# Recognition of a Streptomycetaceae FCD domain by a helical minibinder

A methionine sits amid a run of mostly nonpolar residues on one helix of the target, an FCD domain-containing protein from Streptomycetaceae. Acidic residues flank the run, and an asparagine lies in the loop before it.

Target sequence: MRATLESAAAKLAAERRTEKDLKQLDALLLRREEAWESGEAESFVTADATFHLAVVGASHNEVMTAMYADLGELLRDALRADVGAELTPGAHMDHTRLVDAIRTGDTEAAAREAASYPFQCRPGRPGIGIG

Starting 77-residue minibinder: MKIPTKQEIEEALEFLDEMLKKVNDPDVKEVVELLKEIVEITEENFDQVRPPAKEKIYKYFKALLKALIKAIEKKIK

Co-folded model of the target and the binder:
């Protein structure tokens, strides 16, 4: 369900993003990585949520953006439950490919990369908490 | 805790369709069509999903519908 929403948003972002959007995404990728390196789970959860909202914003669908922003607390709570108190390697998925697909306007790649992140933690990965 | 029925989900989509008839907005249309696709995928797989996962799906789906209605109302104000 969430993966389908984010894939649709990423497709539109690849079609509709502006240079301002790309600057924002690049900056938020950096902040997300800094939050990961800090080792603080809450900082990473916030940075990740902010990044994904910016991807949705690059779709320039105001209804989709408002809807996703309203879901933000629920999505952060779910990520906190999956991540736990400590950052696990599984929570640190590289989002550079998603931004690159959006930058180049490759809608199929953008949809594919977005679908692999929010719901698609690998089946059978050890150490992933089940709530 | 109550799990919504398949019919309750479809009734919510009918409500969104009626709102869409009143609002001629391409952003709204894109999101409504996306949610219809999500519902169809969910309904097709629903009987195959185990009960704990069903509860999580319903909670998330209800939150999605609520957020959509709120966003549509904000846009058309």
């Amino acid at each position: 369900m969430r993966a389908t929403l984010e894939s649709a948003a990423a497709k539109l972002a690849a079609e509709r993003r502006t240079e301002k959007d790309l600057k924002q995404l690049d900056a938020l990728l950096l902040r997300r990585e800094e939050a990961w390196e800090s080792g603080e789970a809450e900082s990473f959860v916030t940075a990740d949520a902010t990044f994904h909202l910016a991807v949705v914003g690059a779709s320039h669908n105001e209804v989709m953006t408002a809807m996703y922003a309203d879901l933000g607390e629920l999505l952060r709570d779910a990520l906190r439950a999956d991540v736990g108190a400590e950052l696990t390697p599984g929570a640190h998925m590289d989002h550079t490919r998603l931004v690159d697909a959006i930058r180049t306007g490759d809608t199929e790649a953008a949809a594919r990369e977005a679908a692999s992140y929010p719901f698609q933690c690998r089946p059978g990965r050890p150490g992933i908490g089940i709530g | 805790m109550k799990i919504p029925t398949k019919q309750e989900i479809e009734e919510a989509l009918e409500f969104l369709d009626e709102m869409l008839k009143k609002v001629n907005d391409p952003d709204v249309k894109e999101v409504v069509e996306l949610l219809k696709e999500i519902v169809e995928i969910t309904e097709e797989n629903f009987d195959q999903v185990r009960p704990p996962a069903k509860e999580k799906i319903y909670k998330y789906f209800k939150a999605l519908l609520k957020a959509l209605i709120k966003a549509i109302e904000k846009k058309i104000k």

All structures and changes in binding described here come from computation, and none has been observed experimentally. Each variant mutates the incumbent, the best design up to that point, and is compared with it. The starting design has no reliably modelled position on the target.

## Lysine 75 to alanine

The binder's Lys75, on helix 3, has no assignable partner yet. When alanine replaces it, predicted binding is weakened, and the mutation is dropped. Neither design docks convincingly, so contacts cannot explain the loss.

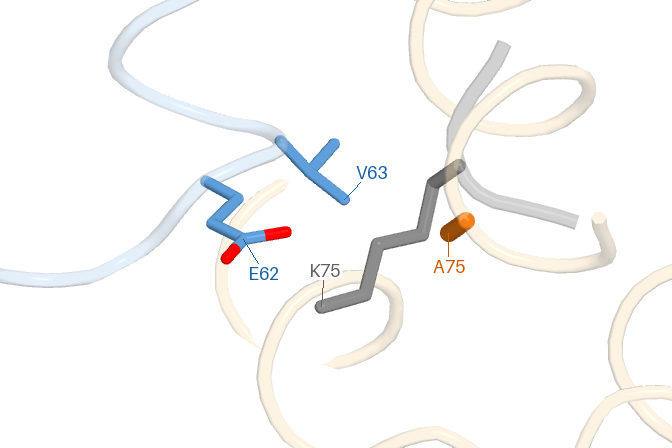
Binder lysine 75 to alanine near target Glu62 and Val63, with the old side chain gray, the new one orange and target residues blue. Throughout, dashed lines are the polar contacts of just the one model drawn; the text goes by what most predictions agree on, which may be fewer bonds.

## Isoleucine 38 to leucine and leucine 64 to isoleucine

The binder's Ile38 (helix 2) and Leu64 (helix 3) likewise lack defined contacts. In this variant, predicted recognition about equals that of the incumbent, which stays. Leu38 rests against target Met1, Thr4 and Leu5, and Ile64 against target Leu71. Exchanging isomers preserves size and hydrophobicity, which may be why little changes.

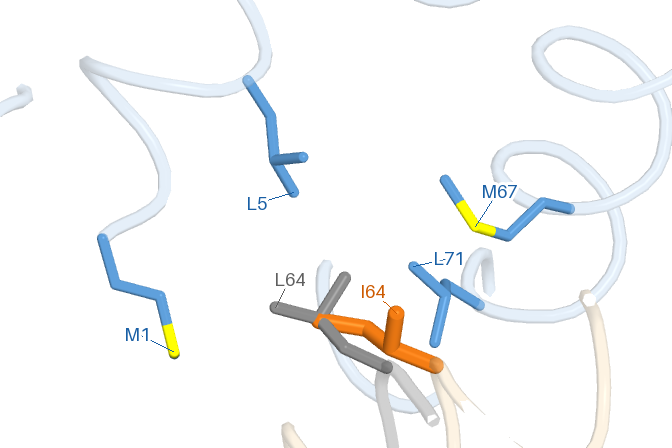
Binder leucine 64 to isoleucine, with target Met1, Leu5, Met67 and Leu71.

## Valine 31 to glycine

The binder's Val31, on helix 2, has no established partner. For the glycine variant, we'd expect weaker binding, so valine remains. The complex is still uncertain, but glycine offers no side chain for packing and tends to destabilize helices.

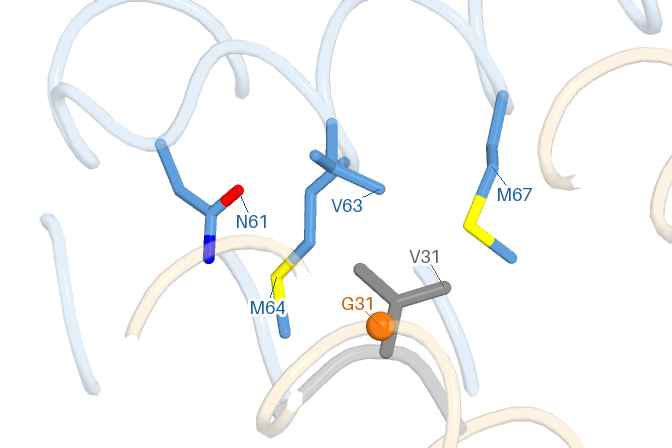
Binder valine 31 to glycine, with target Asn61, Val63, Met64 and Met67.

## Glutamate 30 to threonine, valine 31 to isoleucine, threonine 42 to tryptophan and lysine 75 to asparagine

None of these binder residues, three on helix 2 and one on helix 3, has dependable contacts. When the mutations enter together, modelled binding is weakened, and all are discarded. No clear docking emerges, and no single mutation can be blamed.

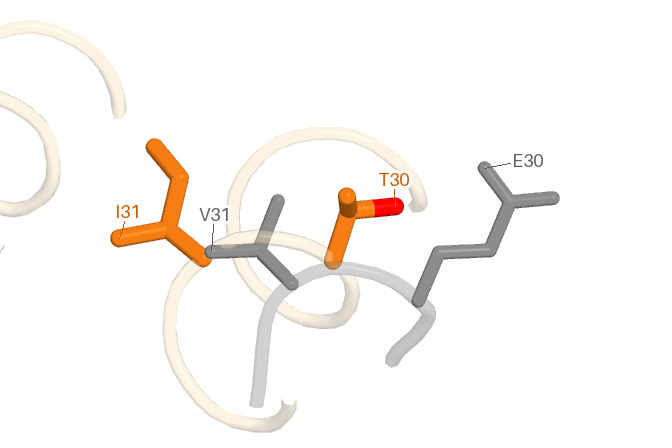
Binder valine 31 to isoleucine and glutamate 30 to threonine, with the old binder laid onto the new pose and no target residue close enough to draw.

## Alanine 71 to isoleucine

The contacts of the binder's Ala71, on helix 3, are undefined. In the isoleucine variant, predicted recognition is about level with the incumbent's, and alanine stays. With both complexes uncertain, this says little about the room available here.

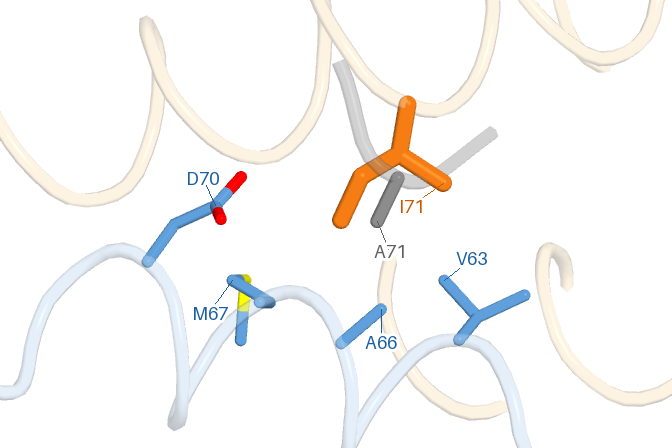
Binder alanine 71 to isoleucine, with target Val63, Ala66, Met67 and Asp70.

## Tyrosine 60 to glutamate

The binder's Tyr60, on helix 3, has no identifiable partner. For the glutamate variant, we'd expect stronger binding, and it becomes the incumbent. The binder now docks credibly, with Glu60 against target Met1 and Leu74. A flexible side chain may fit better than a rigid ring, offering its methylenes for packing while its charged tip stays in water.

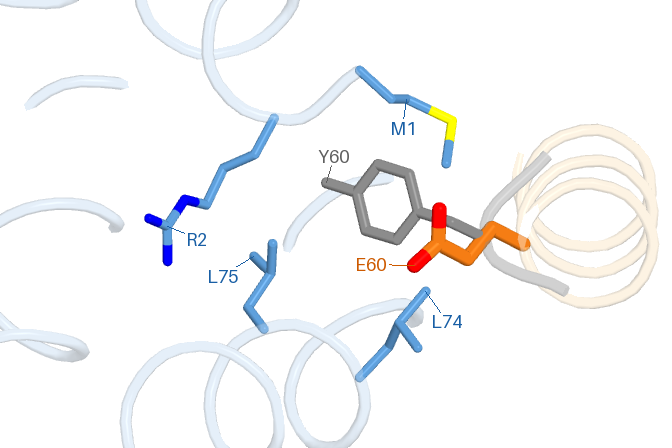
Binder tyrosine 60 to glutamate, with target Met1, Arg2, Leu74 and Leu75.

## Alanine 71 to tyrosine

The binder's Ala71 now touches target Val63. When tyrosine is introduced, predicted binding is greatly weakened, and the variant is rejected. The docking becomes unreliable, probably because the ring cannot fit where the helices approach closely.

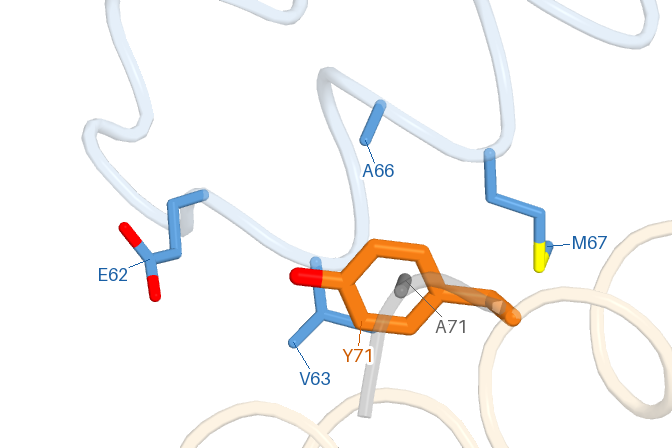
Binder alanine 71 to tyrosine, with target Glu62, Val63, Ala66 and Met67.

## Glutamate 60 to proline and lysine 70 to proline

On binder helix 3, Glu60 meets target Met1 and Leu74, and Lys70 forms a salt bridge with target Asp70. In the double proline variant, modelled recognition is poorer, and the incumbent stands. No dependable complex remains. Proline removes both charges and interrupts helical hydrogen bonding, so either mutation could be responsible.

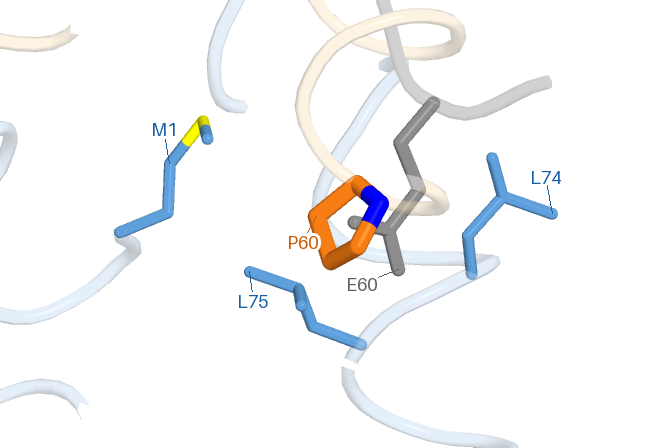
Binder glutamate 60 to proline, with target Met1, Leu74 and Leu75.

## Isoleucine 38 to leucine and glutamate 60 to isoleucine

The binder's Ile38 lies against target Met1, Thr4 and Leu5, and its Glu60 against target Met1 and Leu74. For this variant, we'd expect much weaker binding, and it is set aside. The model no longer places the binder with confidence. Leu38 was tolerated earlier, so suspicion falls on the stiff, branched Ile60, although the backgrounds differ and neither mutation is isolated.

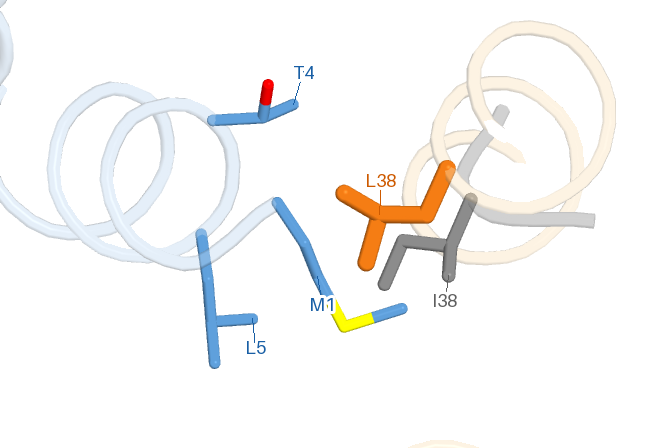
Binder isoleucine 38 to leucine, with target Met1, Thr4 and Leu5.

## Valine 31 to threonine

The binder's Val31 nestles against target Val63, Met64 and Met67. When threonine takes its place, predicted binding is improved, and the mutation is kept. Thr31 retains that packing and adds hydrogen bonds to target Asn61 and the backbone of target Met64. A hydroxyl on a valine-shaped side chain seems to suit this boundary between polar loop and nonpolar helix. Elsewhere, binder Leu34 shifts from target Thr4 to Met64, and binder Ala71 gains target Met67.

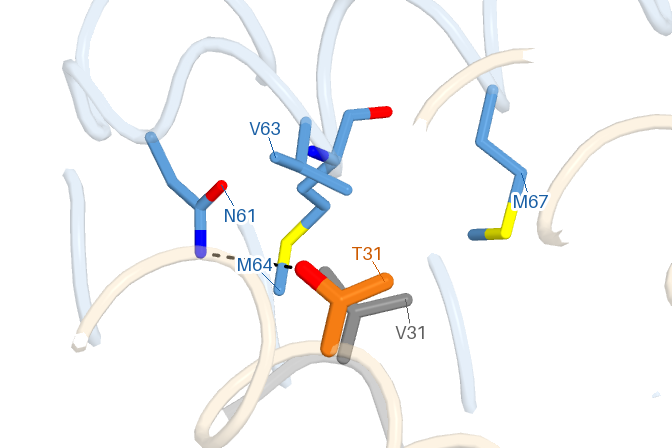
Binder valine 31 to threonine, with target Asn61, Val63, Met64 and Met67.

## Lysine 74 to leucine

The binder's Lys74, on helix 3, makes no lasting contact with the target. In the leucine variant, predicted recognition is about unchanged, and lysine stays. Leucine finds no partner either, suggesting that the position lies outside the interface.

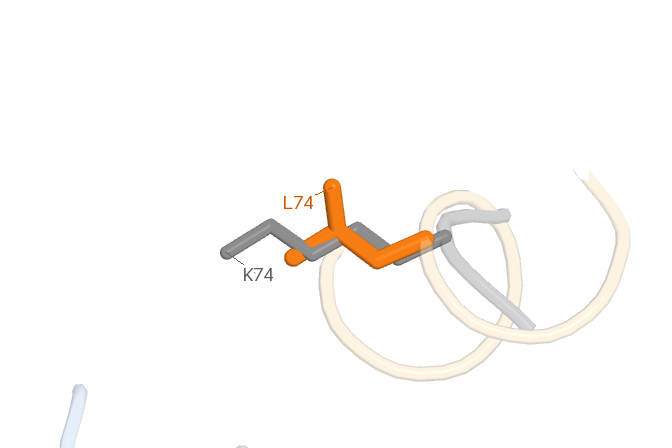
Binder lysine 74 to leucine, with no target residue close enough to draw.

## Lysine 75 to alanine in the current incumbent

The binder's Lys75 now forms a salt bridge with target Glu62 and leans on target Val63. For the alanine variant, we'd expect far weaker binding, so lysine is retained. The docking becomes doubtful. Alanine supplies neither the charge nor the long aliphatic stem, a likely reason that it fares poorly in both backgrounds.

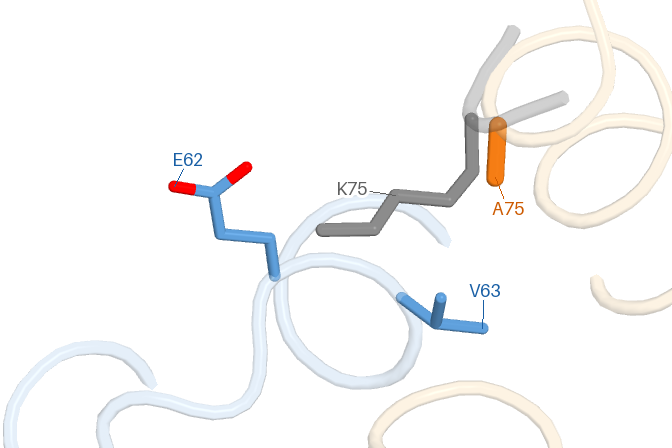
Binder lysine 75 to alanine, with target Glu62 and Val63.

## Threonine 31 to glutamate, leucine 34 to asparagine, isoleucine 41 to glutamine and lysine 70 to arginine

On binder helix 2, Thr31 holds its hydrogen bonds and packing around target Met64, Leu34 touches target Leu5, Ala8 and Met64, and Ile41 grazes target Thr4. Binder Lys70 pairs with target Asp70. When all four are mutated, modelled binding is sharply weakened, and none is kept. No convincing complex survives. Burying charged or amide groups against a nonpolar surface is a plausible cost, though individual effects cannot be separated.

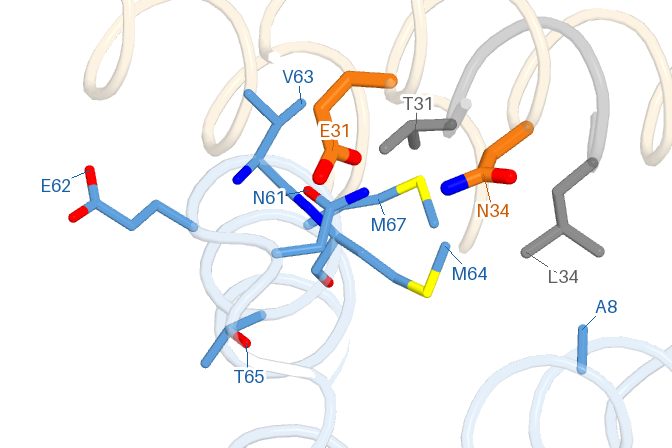
Binder threonine 31 to glutamate and leucine 34 to asparagine, laid onto the earlier design's pose, with target Ala8, Asn61, Glu62, Val63, Met64, Thr65 and Met67.

## Glutamate 37 to tyrosine and tyrosine 58 to leucine

Neither Glu37 (binder helix 2) nor Tyr58 (binder helix 3) steadily touches the target. In this variant, predicted recognition is improved, and both mutations carry forward. Tyr37 lies on target Thr4, while Leu58 has no partner. The ring may extend the interface, but an effect of Leu58 on the binder's fold cannot be excluded.

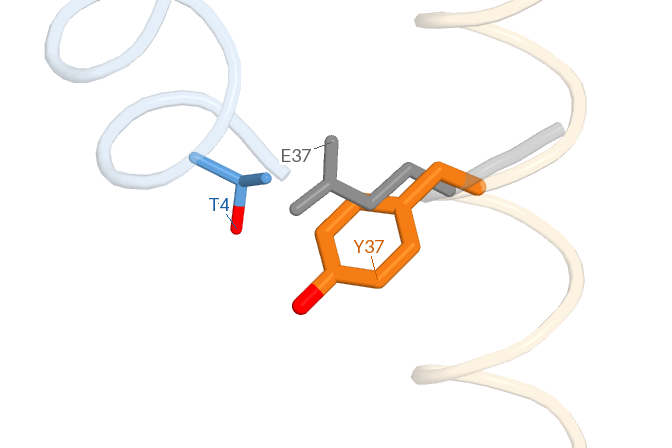
Binder glutamate 37 to tyrosine, with target Thr4.

## Alanine 53 to glutamine

The binder's Ala53, on helix 3, has no persistent target contact. For the glutamine variant, we'd expect binding on par with the incumbent's, so alanine stays. Gln53 also finds no partner, and a new contact between binder Phe61 and target Met1 brings no evident benefit.

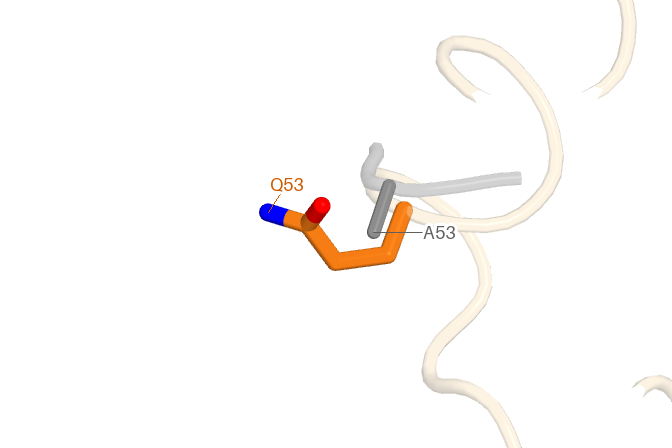
Binder alanine 53 to glutamine, with no target residue close enough to draw.

## Leucine 35 to valine and lysine 70 to arginine

The binder's Leu35, on helix 2, lacks a steady partner, while its Lys70 both touches and ion-pairs with target Asp70. When these mutations are introduced, predicted binding is improved, giving a new incumbent. Val35 reaches target Met67, Arg70 keeps the salt bridge, and binder Leu34 loses target Leu5. Closer packing or arginine's broader charged group could account for the gain.

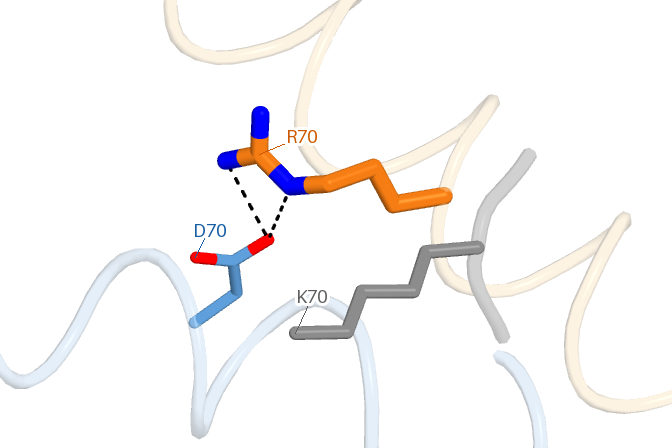
Binder lysine 70 to arginine, with target Asp70.

## Glutamate 60 to lysine and phenylalanine 61 to isoleucine

The binder's Glu60 and Phe61, on helix 3, both touch target Met1. In this variant, modelled recognition roughly matches the incumbent's, and it is not adopted. Lys60 keeps the contact, whereas Ile61 loses it. Tolerance of the charge reversal suggests that a flexible stem with a polar tip matters more at binder position 60 than the sign of the charge.

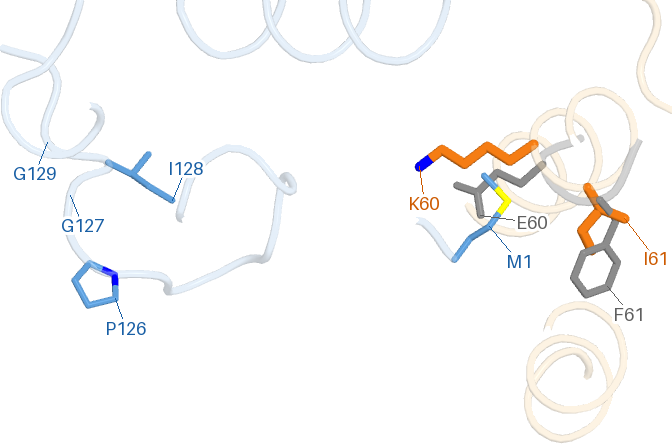
Binder glutamate 60 to lysine and phenylalanine 61 to isoleucine, with target Met1, Pro126, Gly127, Ile128 and Gly129.

## Methionine 1 to serine, leucine 34 to valine, glutamate 40 to lysine and alanine 53 to glutamine

The binder's Leu34 touches target Ala8 and Met64, while its Met1 (loop), Glu40 (helix 2) and Ala53 make no steady contact. For this variant, we'd expect stronger binding, and all four mutations are kept. Val34 has the same partners as leucine, and the others still have none. Gln53 alone was neutral, and the contacts do not explain the gain.

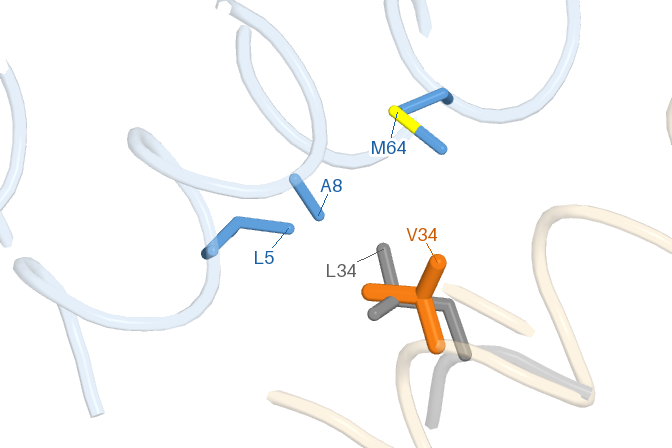
Binder leucine 34 to valine, with target Leu5, Ala8 and Met64.

## The resulting design

This last variant is the best overall, with a confidently modelled interface and far better predicted binding than the starting design.

Final sequence: SKIPTKQEIEEALEFLDEMLKKVNDPDVKETVEVVKYIVKITEENFDQVRPPQKEKILKEFKALLKALIRAIEKKIK

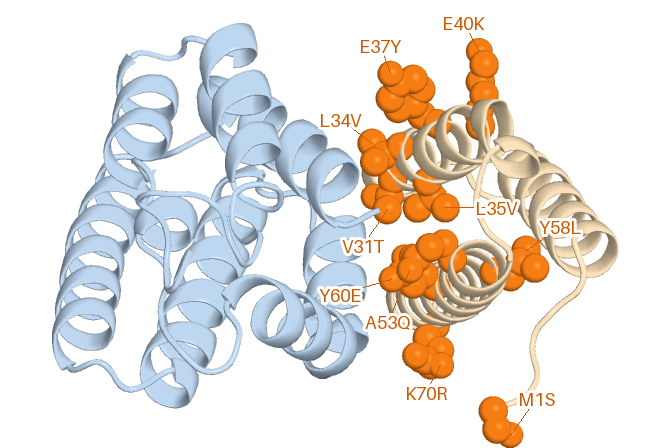
The final complex, with the target pale blue, the binder pale orange and side chains that differ from the start as orange spheres.

## What the target wants from a binder

The predictions favor compact side chains over target Val63, Met64 and Met67, supplied by binder Thr31, Val34, Val35, Ala67 and Ala71, with Leu64 and Leu68 also covering target Met67. Threonine is especially apt at binder position 31, where it both packs and hydrogen-bonds. The target's first helix takes larger side chains, with binder Tyr37, Ile38 and Ile41 around target Thr4. Next to target Met1, binder position 60 appears to prefer a flexible, charged residue.

Polar pairs line the rim. Binder Lys75 pairs with target Glu62, binder Arg70 with target Asp70, and binder Glu30 with target Arg16. Binder Asp27 and Glu30 also hydrogen-bond to target Asn61, although Asp27 sits close to the like-charged target Glu62.

The predictions argue against trimming binder Lys75, or placing glycine at binder position 31 or tyrosine at 71. Less directly, since these mutations came in groups, they disfavor proline within helix 3, isoleucine at position 60, and charged or amide side chains on the packing face of helix 2.